# Replacement by replacement: a minibinder on a DUF1643 domain

The target is a bacterial DUF1643 domain-containing protein.

Target sequence: MNDLFPQEPLAILSEDRVYRYFLSRQWGISGKKIAFIGLNPSTADAENDDPTIRRCIAFAKAFGGTSLSMVNLFAHRATNPSELLIAKDPVGPDNDYWLEKTILSSDLVIAAWGNHGSLLDRNKLIENKYSNYLYALAITKQGMPGHPLYLRSEVTPVRYYSQNTTTQYSQKE

Starting binder, 71 residues: MLKKRKIDPERRERILEAAVKHAKQKDFMLWFLRKYADEGAVRKYEELHAESEEKLAEYIREVVEEILERM

The two are predicted to dock like this:
């Protein structure tokens, strides 16, 4: 145990492994703490990355990060988002805790949940509560933050807001 | 003799409302119908998707309701 430099857990899964509430990777200590908010976890865990996690690490490094945290709108693990529709509790009982903890402790928070973030209006709950924290790498035609797998490596974070926040942006331009 | 799962009525209604809201999202619904329904439902979905948003929503609600009853 490193008492001088407490480490984030590599992953937090429920006991039945139905939920993954949090995943982190660290490759330095002096840079930014970068967080991504995805739709839902797939197969990555403490020791194994999936293609989405590898892509998020690459972006975090490009943005000057030395750590990645991954949280999701829904904690329910699934490889296809349609499975969330009939899941008994797709959000998961501890997910709001890990979302807030991660958002408030990160230097840059990138929303990346794609068009399916509107499932059960989950994106609106997170957007309303954390609107001042959110960036995106791209904004889809439906106004949702783009999924990282489909983006060029040269994109940089931009301020993310709901479709009715245009008047709020006019102050800065 | 079948054991039926009892879904909380509030949760059942939330699922049905979400399904109707996502009815037009073709890739989402086709994957769902292939997994939880059958090829007849897929064919009917594609037909209604091309014809009528209202009839599509009604059909999706009926299919998902039947799926939840079987669970």
């Amino acid at each position: 145990m490193n008492d001088l430099f407490p480490q984030e857990p590599l992953a937090i899964l429920s006991e039945d492994r139905v939920y993954r509430y949090f995943l982190s990777r660290q490759w330095g200590i002096s840079g930014k703490k970068i967080a991504f908010i995805g739709l839902n976890p797939s197969t990555a865990d403490a020791e194994n990355d999936d293609p989405t996690i590898r892509r998020c690490i690459a972006f975090a490094k490009a943005f000057g990060g030395t750590s990645l945290s991954m949280v999701n709108l829904f904690a329910h693990r699934a490889t296809n988002p349609s499975e969330l529709l009939i899941a008994k509790d797709p959000v998961g009982p501890d997910n709001d805790y890990w979302l807030e903890k991660t958002i408030l402790s990160s230097d840059l928070v990138i929303a990346a949940w794609g068009n399916h973030g509107s499932l059960l209006d989950r994106n609106k709950l997170i957007e309303n509560k954390y609107s001042n924290y959110l960036y995106a790498l791209a904004i889809t035609k439906q106004g949702m933050p783009g999924h990282p797998l489909y983006l060029r490596s040269e994109v940089t974070p931009v301020r993310y807001y709901s479709q009715n926040t245009t008047t709020q942006y006019s102050q800065k331009e | 003799m079948l054991k039926k799962r009892k879904i909380d009525p509030e949760r059942r209604e939330r699922i049905l409302e979400a399904a109707v809201k996502h009815a037009k999202q073709k890739d989402f619904m086709l994957w769902f119908l292939r997994k939880y329904a059958d090829e007849g439902a897929v064919r009917k979905y594609e037909e209604l998707h091309a014809e009528s948003e209202e009839k599509l929503a009604e059909y999706i609600r009926e299919v998902v309701e039947e799926i939840l009853e079987r669970m």

Structures and outcomes alike are computed, not measured: each change in binding comes from a model that scores predicted interfaces.

## Helix 1 and the segment before it

Q: In trial 1, Arg11His changes a residue in the binder's helix 1. The parent, meaning the best design so far, is here the starting binder. Is predicted affinity higher or lower?

A: Predicted affinity is higher with Arg11His, and the variant becomes the parent. Arg11 hydrogen-bonds through its side chain to the backbone of target residues Ile86, Ala87 and Lys88, and lies against Lys88. His11 keeps the bonds to Ile86 and Ala87 and still touches Lys88, while the binder's Arg14 picks up a bond to the backbone of Ala87. A likely reason is charge: histidine, usually neutral, should sit more easily beside the target's positive Lys88 than arginine does.

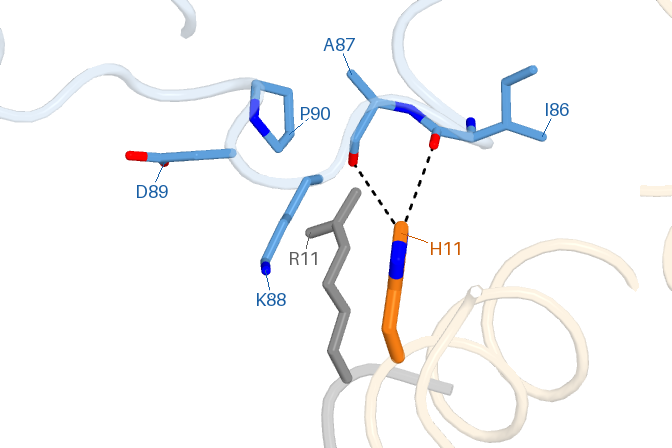
Arg11His in close-up, with the old side chain in gray, the new one in orange and target residues Ile86, Ala87, Lys88, Asp89 and Pro90 in blue. Here and below, any dashes link polar atoms that lie close in one sampled model; the description keeps to bonds found in a majority of the models.

Q: Trial 2 makes two neighboring replacements further along helix 1, Lys21His/His22Met. What do they do together?

A: Lys21His/His22Met gives higher predicted affinity, so the pair is carried forward. Lys21 forms a salt bridge with the target's Asp121; His21 gives that up and hydrogen-bonds to the backbone of the target's Ser118 instead. At position 22, both histidine and methionine rest on the target's His116 and Leu119. Elsewhere, the binder's Ile15 loses its contact with Leu85. Nonpolar methionine may suit Leu119 better than histidine does, but the trial cannot divide the credit between the two replacements.

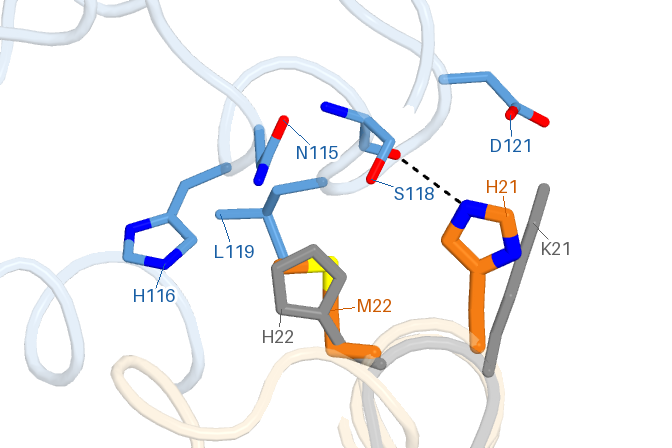
Lys21His/His22Met in close-up, with target residues Asn115, His116, Ser118, Leu119 and Asp121.

Q: Trial 3 tries Ile7Val in the loop ahead of helix 1. Does this small trim matter?

A: With Ile7Val, predicted affinity is essentially unchanged, and the parent stays as it is. Neither isoleucine nor valine has a lasting contact with the target. The two side chains are also much alike, both nonpolar and differing by one carbon, which probably explains the flat result.

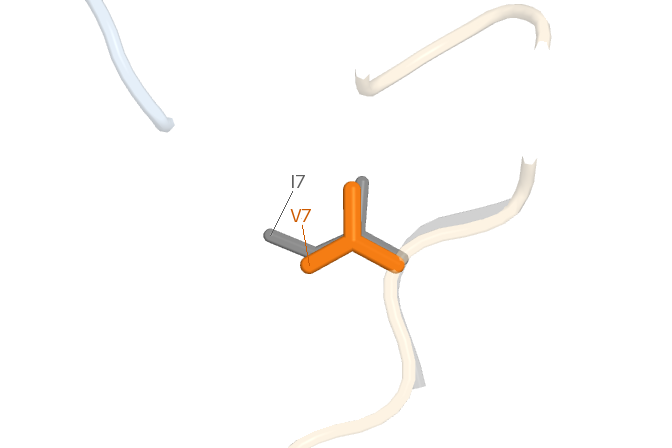
Ile7Val in close-up; no target residue is close enough to be drawn.

## The faces of helices 1 and 2

Q: Trial 4 combines three replacements: Arg14His and Ile15Tyr in helix 1, and Phe28Tyr in helix 2. How does the set compare with the parent?

A: Predicted affinity is far lower for Arg14His/Ile15Tyr/Phe28Tyr, and the parent is kept. The model no longer places the binder with confidence, so there are no new contacts to read. In the parent, the side chain of Arg14 hydrogen-bonds to the backbone of the target's Ala87 and Lys88 and touches Leu120. Ile15 sits on Ile86, and Phe28 covers Pro81, Ser82, Leu85, His116 and Leu119. Both tyrosines bring a polar hydroxyl to largely nonpolar surroundings, which may hurt, but the trial does not show which of the three replacements does the damage.

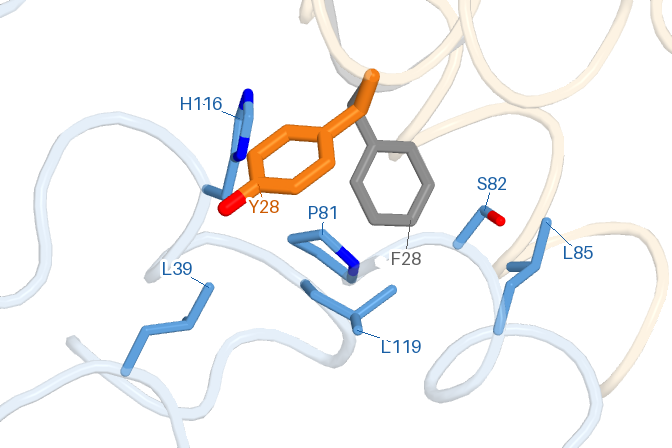
Phe28Tyr in close-up, the variant laid onto the earlier design's pose, with target residues Leu39, Pro81, Ser82, Leu85, His116 and Leu119.

Q: In trial 5, His11Arg restores the original residue in helix 1, and Glu46Leu changes helix 3. Does the parent hold its place?

A: It does, since His11Arg/Glu46Leu has lower predicted affinity. Arg11 keeps its side-chain bond to the backbone of the target's Ile86 and its contact with Lys88, but loses the bond to Ala87. The binder's His21 gains a contact with Ser118. Position 46 has no lasting target contact with either residue. Returning a positive charge to the neighborhood of Lys88 is a plausible cost, in line with trial 1, though Glu46Leu could also contribute.

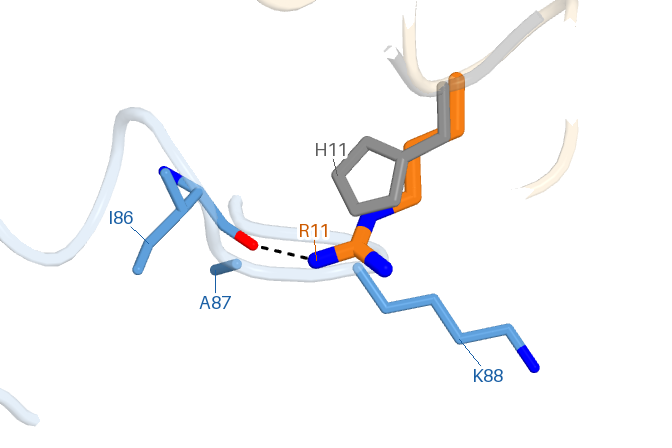
His11Arg in close-up, with target residues Ile86, Ala87 and Lys88.

Q: Trial 6 is a single replacement, Ala19Gly, in the middle of helix 1. What does removing one methyl group do?

A: For Ala19Gly, predicted affinity is far lower, and the parent remains. Ala19 rests against the target's Leu85; with glycine, the model finds no dependable placement for the binder. Glycine has no side chain to offer Leu85 and also makes helices more flexible, so a loosened helix 1 may be part of the cause.

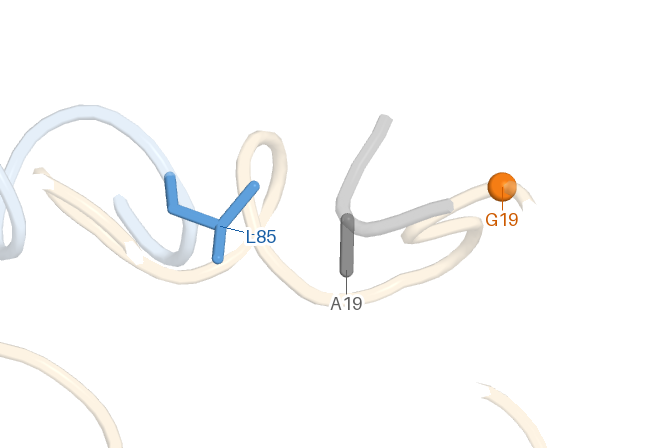
Ala19Gly in close-up, the variant laid onto the earlier design's pose, with target residue Leu85.

## The loop after helix 1, and helix 2

Q: Trial 7 joins Gln25His in the loop between helices 1 and 2, Trp31Pro in helix 2 and Glu47Arg in helix 3. Where does predicted affinity go?

A: Gln25His/Trp31Pro/Glu47Arg raises it, and this variant becomes the parent. Gln25 hydrogen-bonds to the target's Gln142, whereas His25 lies against Asn115 and His116. Trp31 sits on Pro81, while Pro31 only grazes Asn80 and Ser82. Position 47 has no steady target contact before or after. The binder's Ile15 regains Leu85, and His21 adds a contact and a side-chain hydrogen bond to Ser118. An aromatic ring at position 25 may suit the target's His116, but the gain belongs to the set, not to any one member.

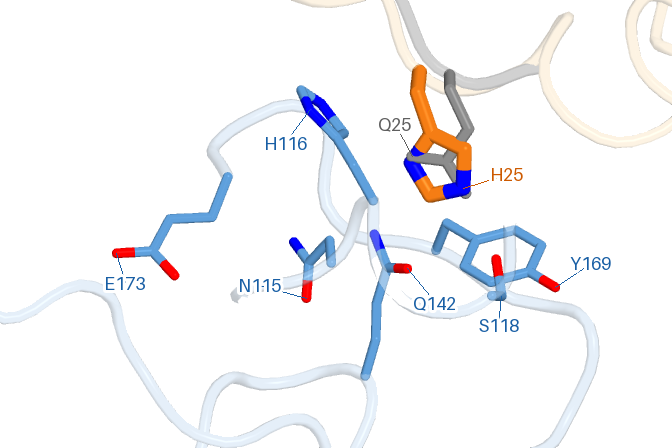
Gln25His in close-up, with target residues Asn115, His116, Ser118, Gln142, Tyr169 and Glu173.

Q: Trial 8 returns to the same loop with His25Asn, alongside His49Asn in helix 3. Can asparagine stand in for histidine?

A: Not according to the model: His25Asn/His49Asn has far lower predicted affinity, and the parent stays. His25 packs against the target's Asn115 and His116. Asn25 hydrogen-bonds to the backbone of Asn115 and to His116, yet other bonds disappear: His21 to the side chain of Ser118, Asp27 to His116, and the backbone of Phe32 to Ser82. Position 49 touches nothing on the target in either form. Asparagine lacks histidine's aromatic ring, and its new bonds apparently do not make up for the losses.

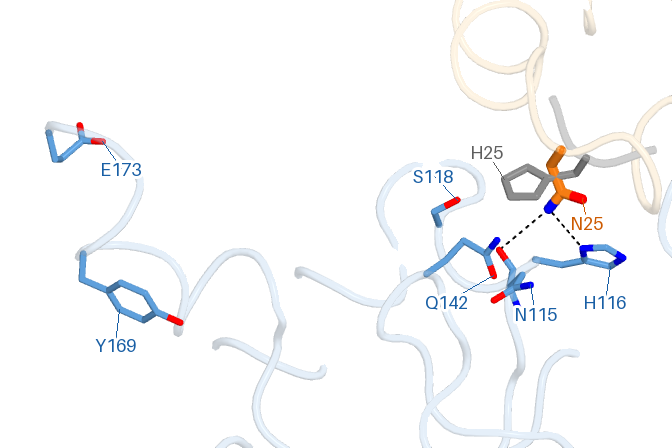
His25Asn in close-up, with target residues Asn115, His116, Ser118, Gln142, Tyr169 and Glu173.

Q: Trial 9 places Lys26Gly and Phe32Tyr in helix 2. How does this pair fare?

A: Lys26Gly/Phe32Tyr sends predicted affinity far lower, so the parent is unchanged. Phe32 packs on the target's Ser82, Leu85 and Ile86, and its backbone hydrogen-bonds to Ser82. Lys26 has no steady target contact. The variant has no trustworthy pose from which to read new contacts. Tyrosine's hydroxyl near Leu85 and Ile86, or a more flexible helix from glycine, could be responsible; the two effects are not separated.

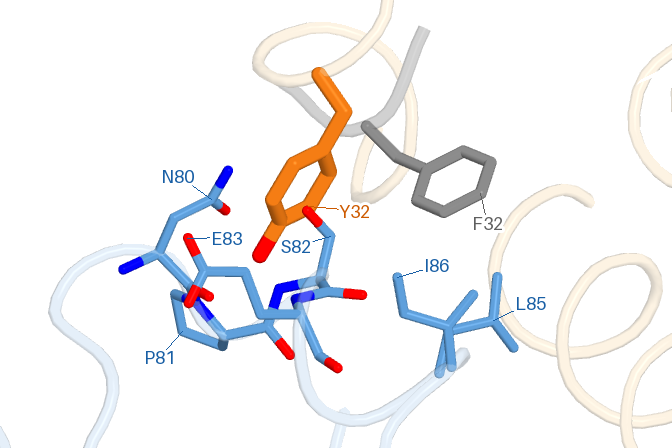
Phe32Tyr in close-up, the variant laid onto the earlier design's pose, with target residues Asn80, Pro81, Ser82, Glu83, Leu85 and Ile86.

## Ile15 and Phe28

Q: Trial 10 pairs Ile15Trp in helix 1 with Lys26Gln in helix 2. Does a larger side chain at position 15 help?

A: Predicted affinity is far lower with Ile15Trp/Lys26Gln, and the parent is retained. Ile15 sits on the target's Leu85 and Ile86. Trp15 instead meets Ala87 and Lys88, with a side-chain bond to the backbone of Ala87. The binder's His11 loses its bonds to Ile86 and Ala87, and Arg14 loses its bond to Ala87. New contacts from Met29 to Leu85 and from Leu68 to Ile86 do not compensate. Residue 26 has no steady target contact either way, so tryptophan's bulk is the likelier problem.

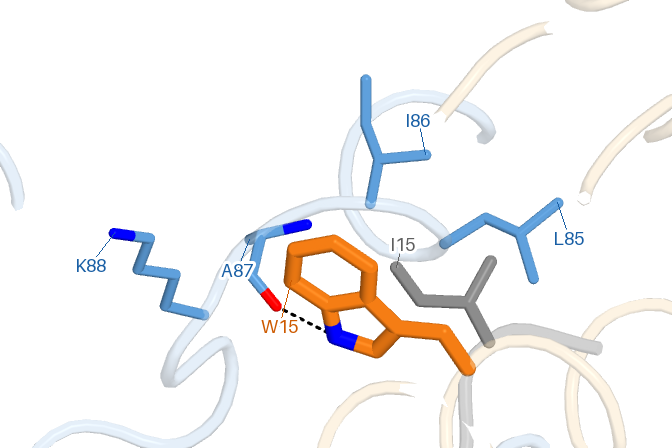
Ile15Trp in close-up, with target residues Leu85, Ile86, Ala87 and Lys88.

Q: Trial 11 tests Phe28His alone, in helix 2. Can a smaller, more polar ring do phenylalanine's job?

A: Phe28His leaves predicted affinity far lower, and the parent stands. Phe28 covers the target's Pro81, Ser82, Leu85, His116 and Leu119. His28 keeps Pro81 and hydrogen-bonds to His116, with a further bond from its backbone to Asn80, but its packing on the other residues is gone. The whole pose shifts, and His11 loses its bonds to Ile86 and Ala87. Arg5 gains a bond to the backbone of Ala87, while His11 and Ala18 find new contacts on Leu120 and Leu119. Histidine's polarity probably makes it a poorer partner for Leu85 and Leu119.

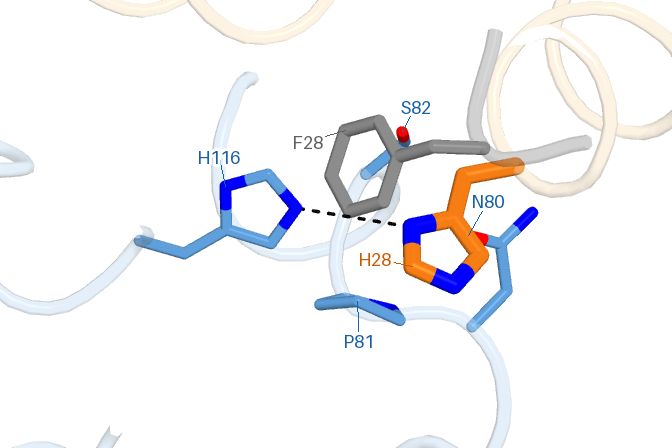
Phe28His in close-up, the old binder laid onto the new pose, with target residues Asn80, Pro81, Ser82 and His116.

## The loop and helix 2 together

Q: In trial 12, Lys24Tyr falls in the loop after helix 1 and Lys35Met in helix 2. What follows from trading two lysines?

A: Lys24Tyr/Lys35Met has lower predicted affinity, and the parent is kept. Lys35 forms a salt bridge with the target's Glu83; Met35 merely packs against Glu83 and Asn80. Neither residue at position 24 has a steady target contact, although the nearby His25 loses its contact with His116. Leaving negative Glu83 without its positive partner is a reasonable explanation, with some doubt because Lys24Tyr came along.

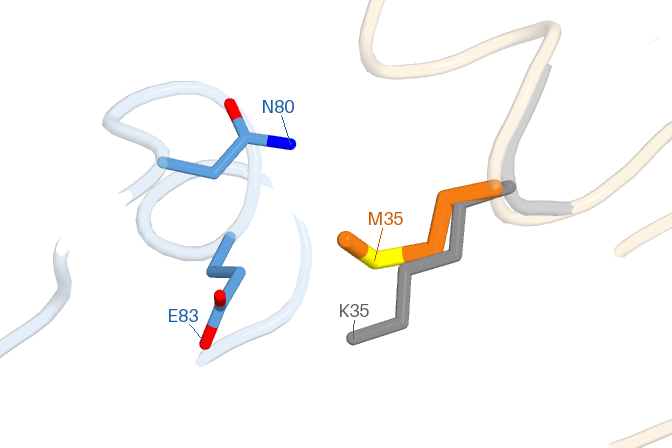
Lys35Met in close-up, with target residues Asn80 and Glu83.

Q: Trial 13 combines His25Asp in the loop with Phe28Trp in helix 2. Is the result better than the parent?

A: No, predicted affinity is far lower for His25Asp/Phe28Trp, and the parent remains. His25 packs on the target's Asn115 and His116, which Asp25 scarcely reaches. Trp28 retains Ser82, Leu85, His116 and Leu119 but loses Pro81. The pose shifts, costing His11 its bonds to Ile86 and Ala87 and its contact with Lys88, while Leu68 gains Ile86. Aspartate has no ring to pack and tryptophan is bulkier than phenylalanine; either could matter, and the trial does not separate them.

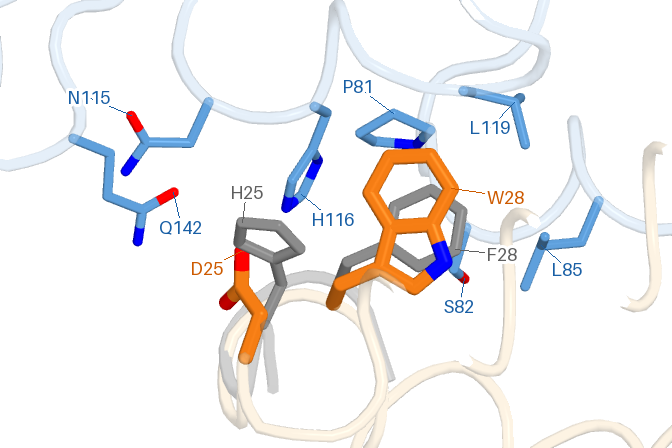
His25Asp/Phe28Trp in close-up, with target residues Pro81, Ser82, Leu85, Asn115, His116, Leu119 and Gln142.

## Met22, Pro31 and the C-terminal end

Q: Trial 14 is Met22Asp, a charged residue in helix 1. How does the target's surface receive it?

A: Poorly, in the model's view: Met22Asp has far lower predicted affinity, and the parent is unchanged. Met22 rests on the target's His116 and Leu119, and with aspartate the binder has no reliable pose. A negative charge facing nonpolar Leu119 is a likely penalty.

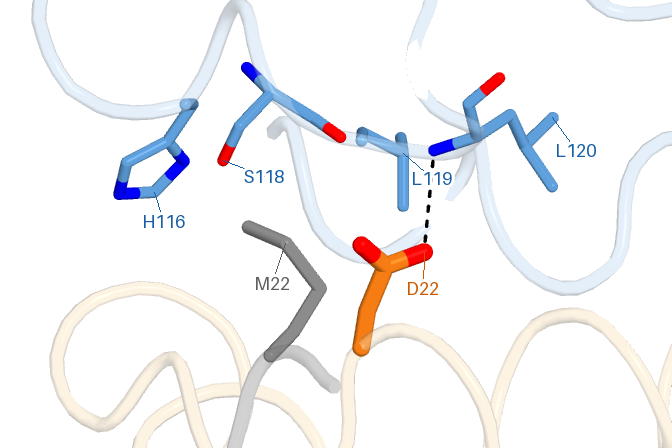
Met22Asp in close-up, with target residues His116, Ser118, Leu119 and Leu120.

Q: Trial 15 sets Pro31Glu in helix 2 beside Met71Leu at the binder's last residue. Do they improve on the parent?

A: They do not: Pro31Glu/Met71Leu has lower predicted affinity. Pro31 grazes the target's Asn80 and Ser82, and Glu31 grazes those two plus Pro81. Met71 packs on Ile86, but Leu71 makes only slight contact there. Asp27 also loses its hydrogen bond to His116. The weaker nonpolar contact at Ile86 may contribute, though the share of each replacement is unknown.

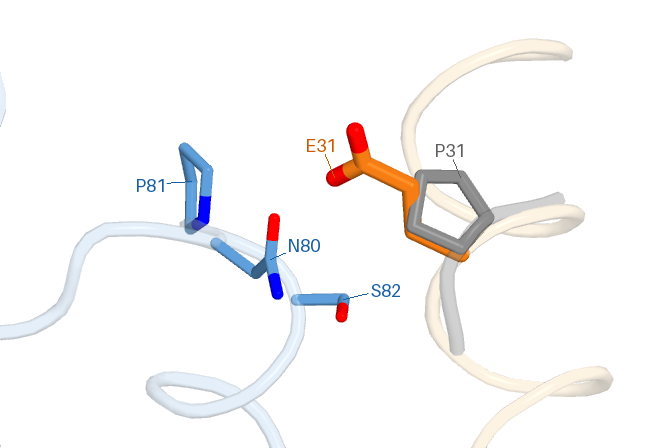
Pro31Glu in close-up, with target residues Asn80, Pro81 and Ser82.

## The complete interface

The best design overall is the variant from trial 7. It carries Arg11His, Lys21His, His22Met, Gln25His, Trp31Pro and Glu47Arg, and its predicted affinity is far higher than the starting binder's.

Final binder: MLKKRKIDPEHRERILEAAVHMAKHKDFMLPFLRKYADEGAVRKYERLHAESEEKLAEYIREVVEEILERM

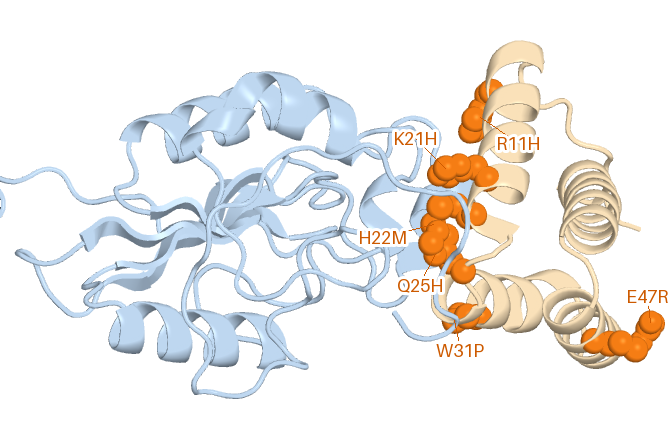
The whole final complex, with the target in pale blue, the binder in pale orange and the side chains that differ from the start as orange spheres.

## What this target wants from a binder

The predictions favor a nonpolar core against the target's Leu85, Ile86 and Leu119. Phe28 is central to it: histidine alone fares far worse there, and the sets containing tyrosine or tryptophan do too. Ile15 and Phe32 also appear to want nonpolar side chains of about their present size, although every replacement at those positions came with others. Ala19 should stay: small as it is, glycine is a poor substitute. At position 22, methionine is favored and aspartate strongly disfavored.

Around that core, polar groups need matching partners. Position 11 seems to prefer histidine to arginine beside Lys88, while Arg14 holds the backbone of Ala87 and Lys88. Lys35 pairs with Glu83, and losing that charge probably costs affinity. At position 25, histidine belongs to the best set, and both sets that replace it with asparagine or aspartate fare far worse, so an aromatic ring looks useful there.

What the predictions advise against is putting charge or extra polarity into the nonpolar core, oversized side chains where the fit is already close, and glycine within the helices. They also caution against counting hydrogen bonds alone, since several variants gain new ones and still have far lower predicted affinity.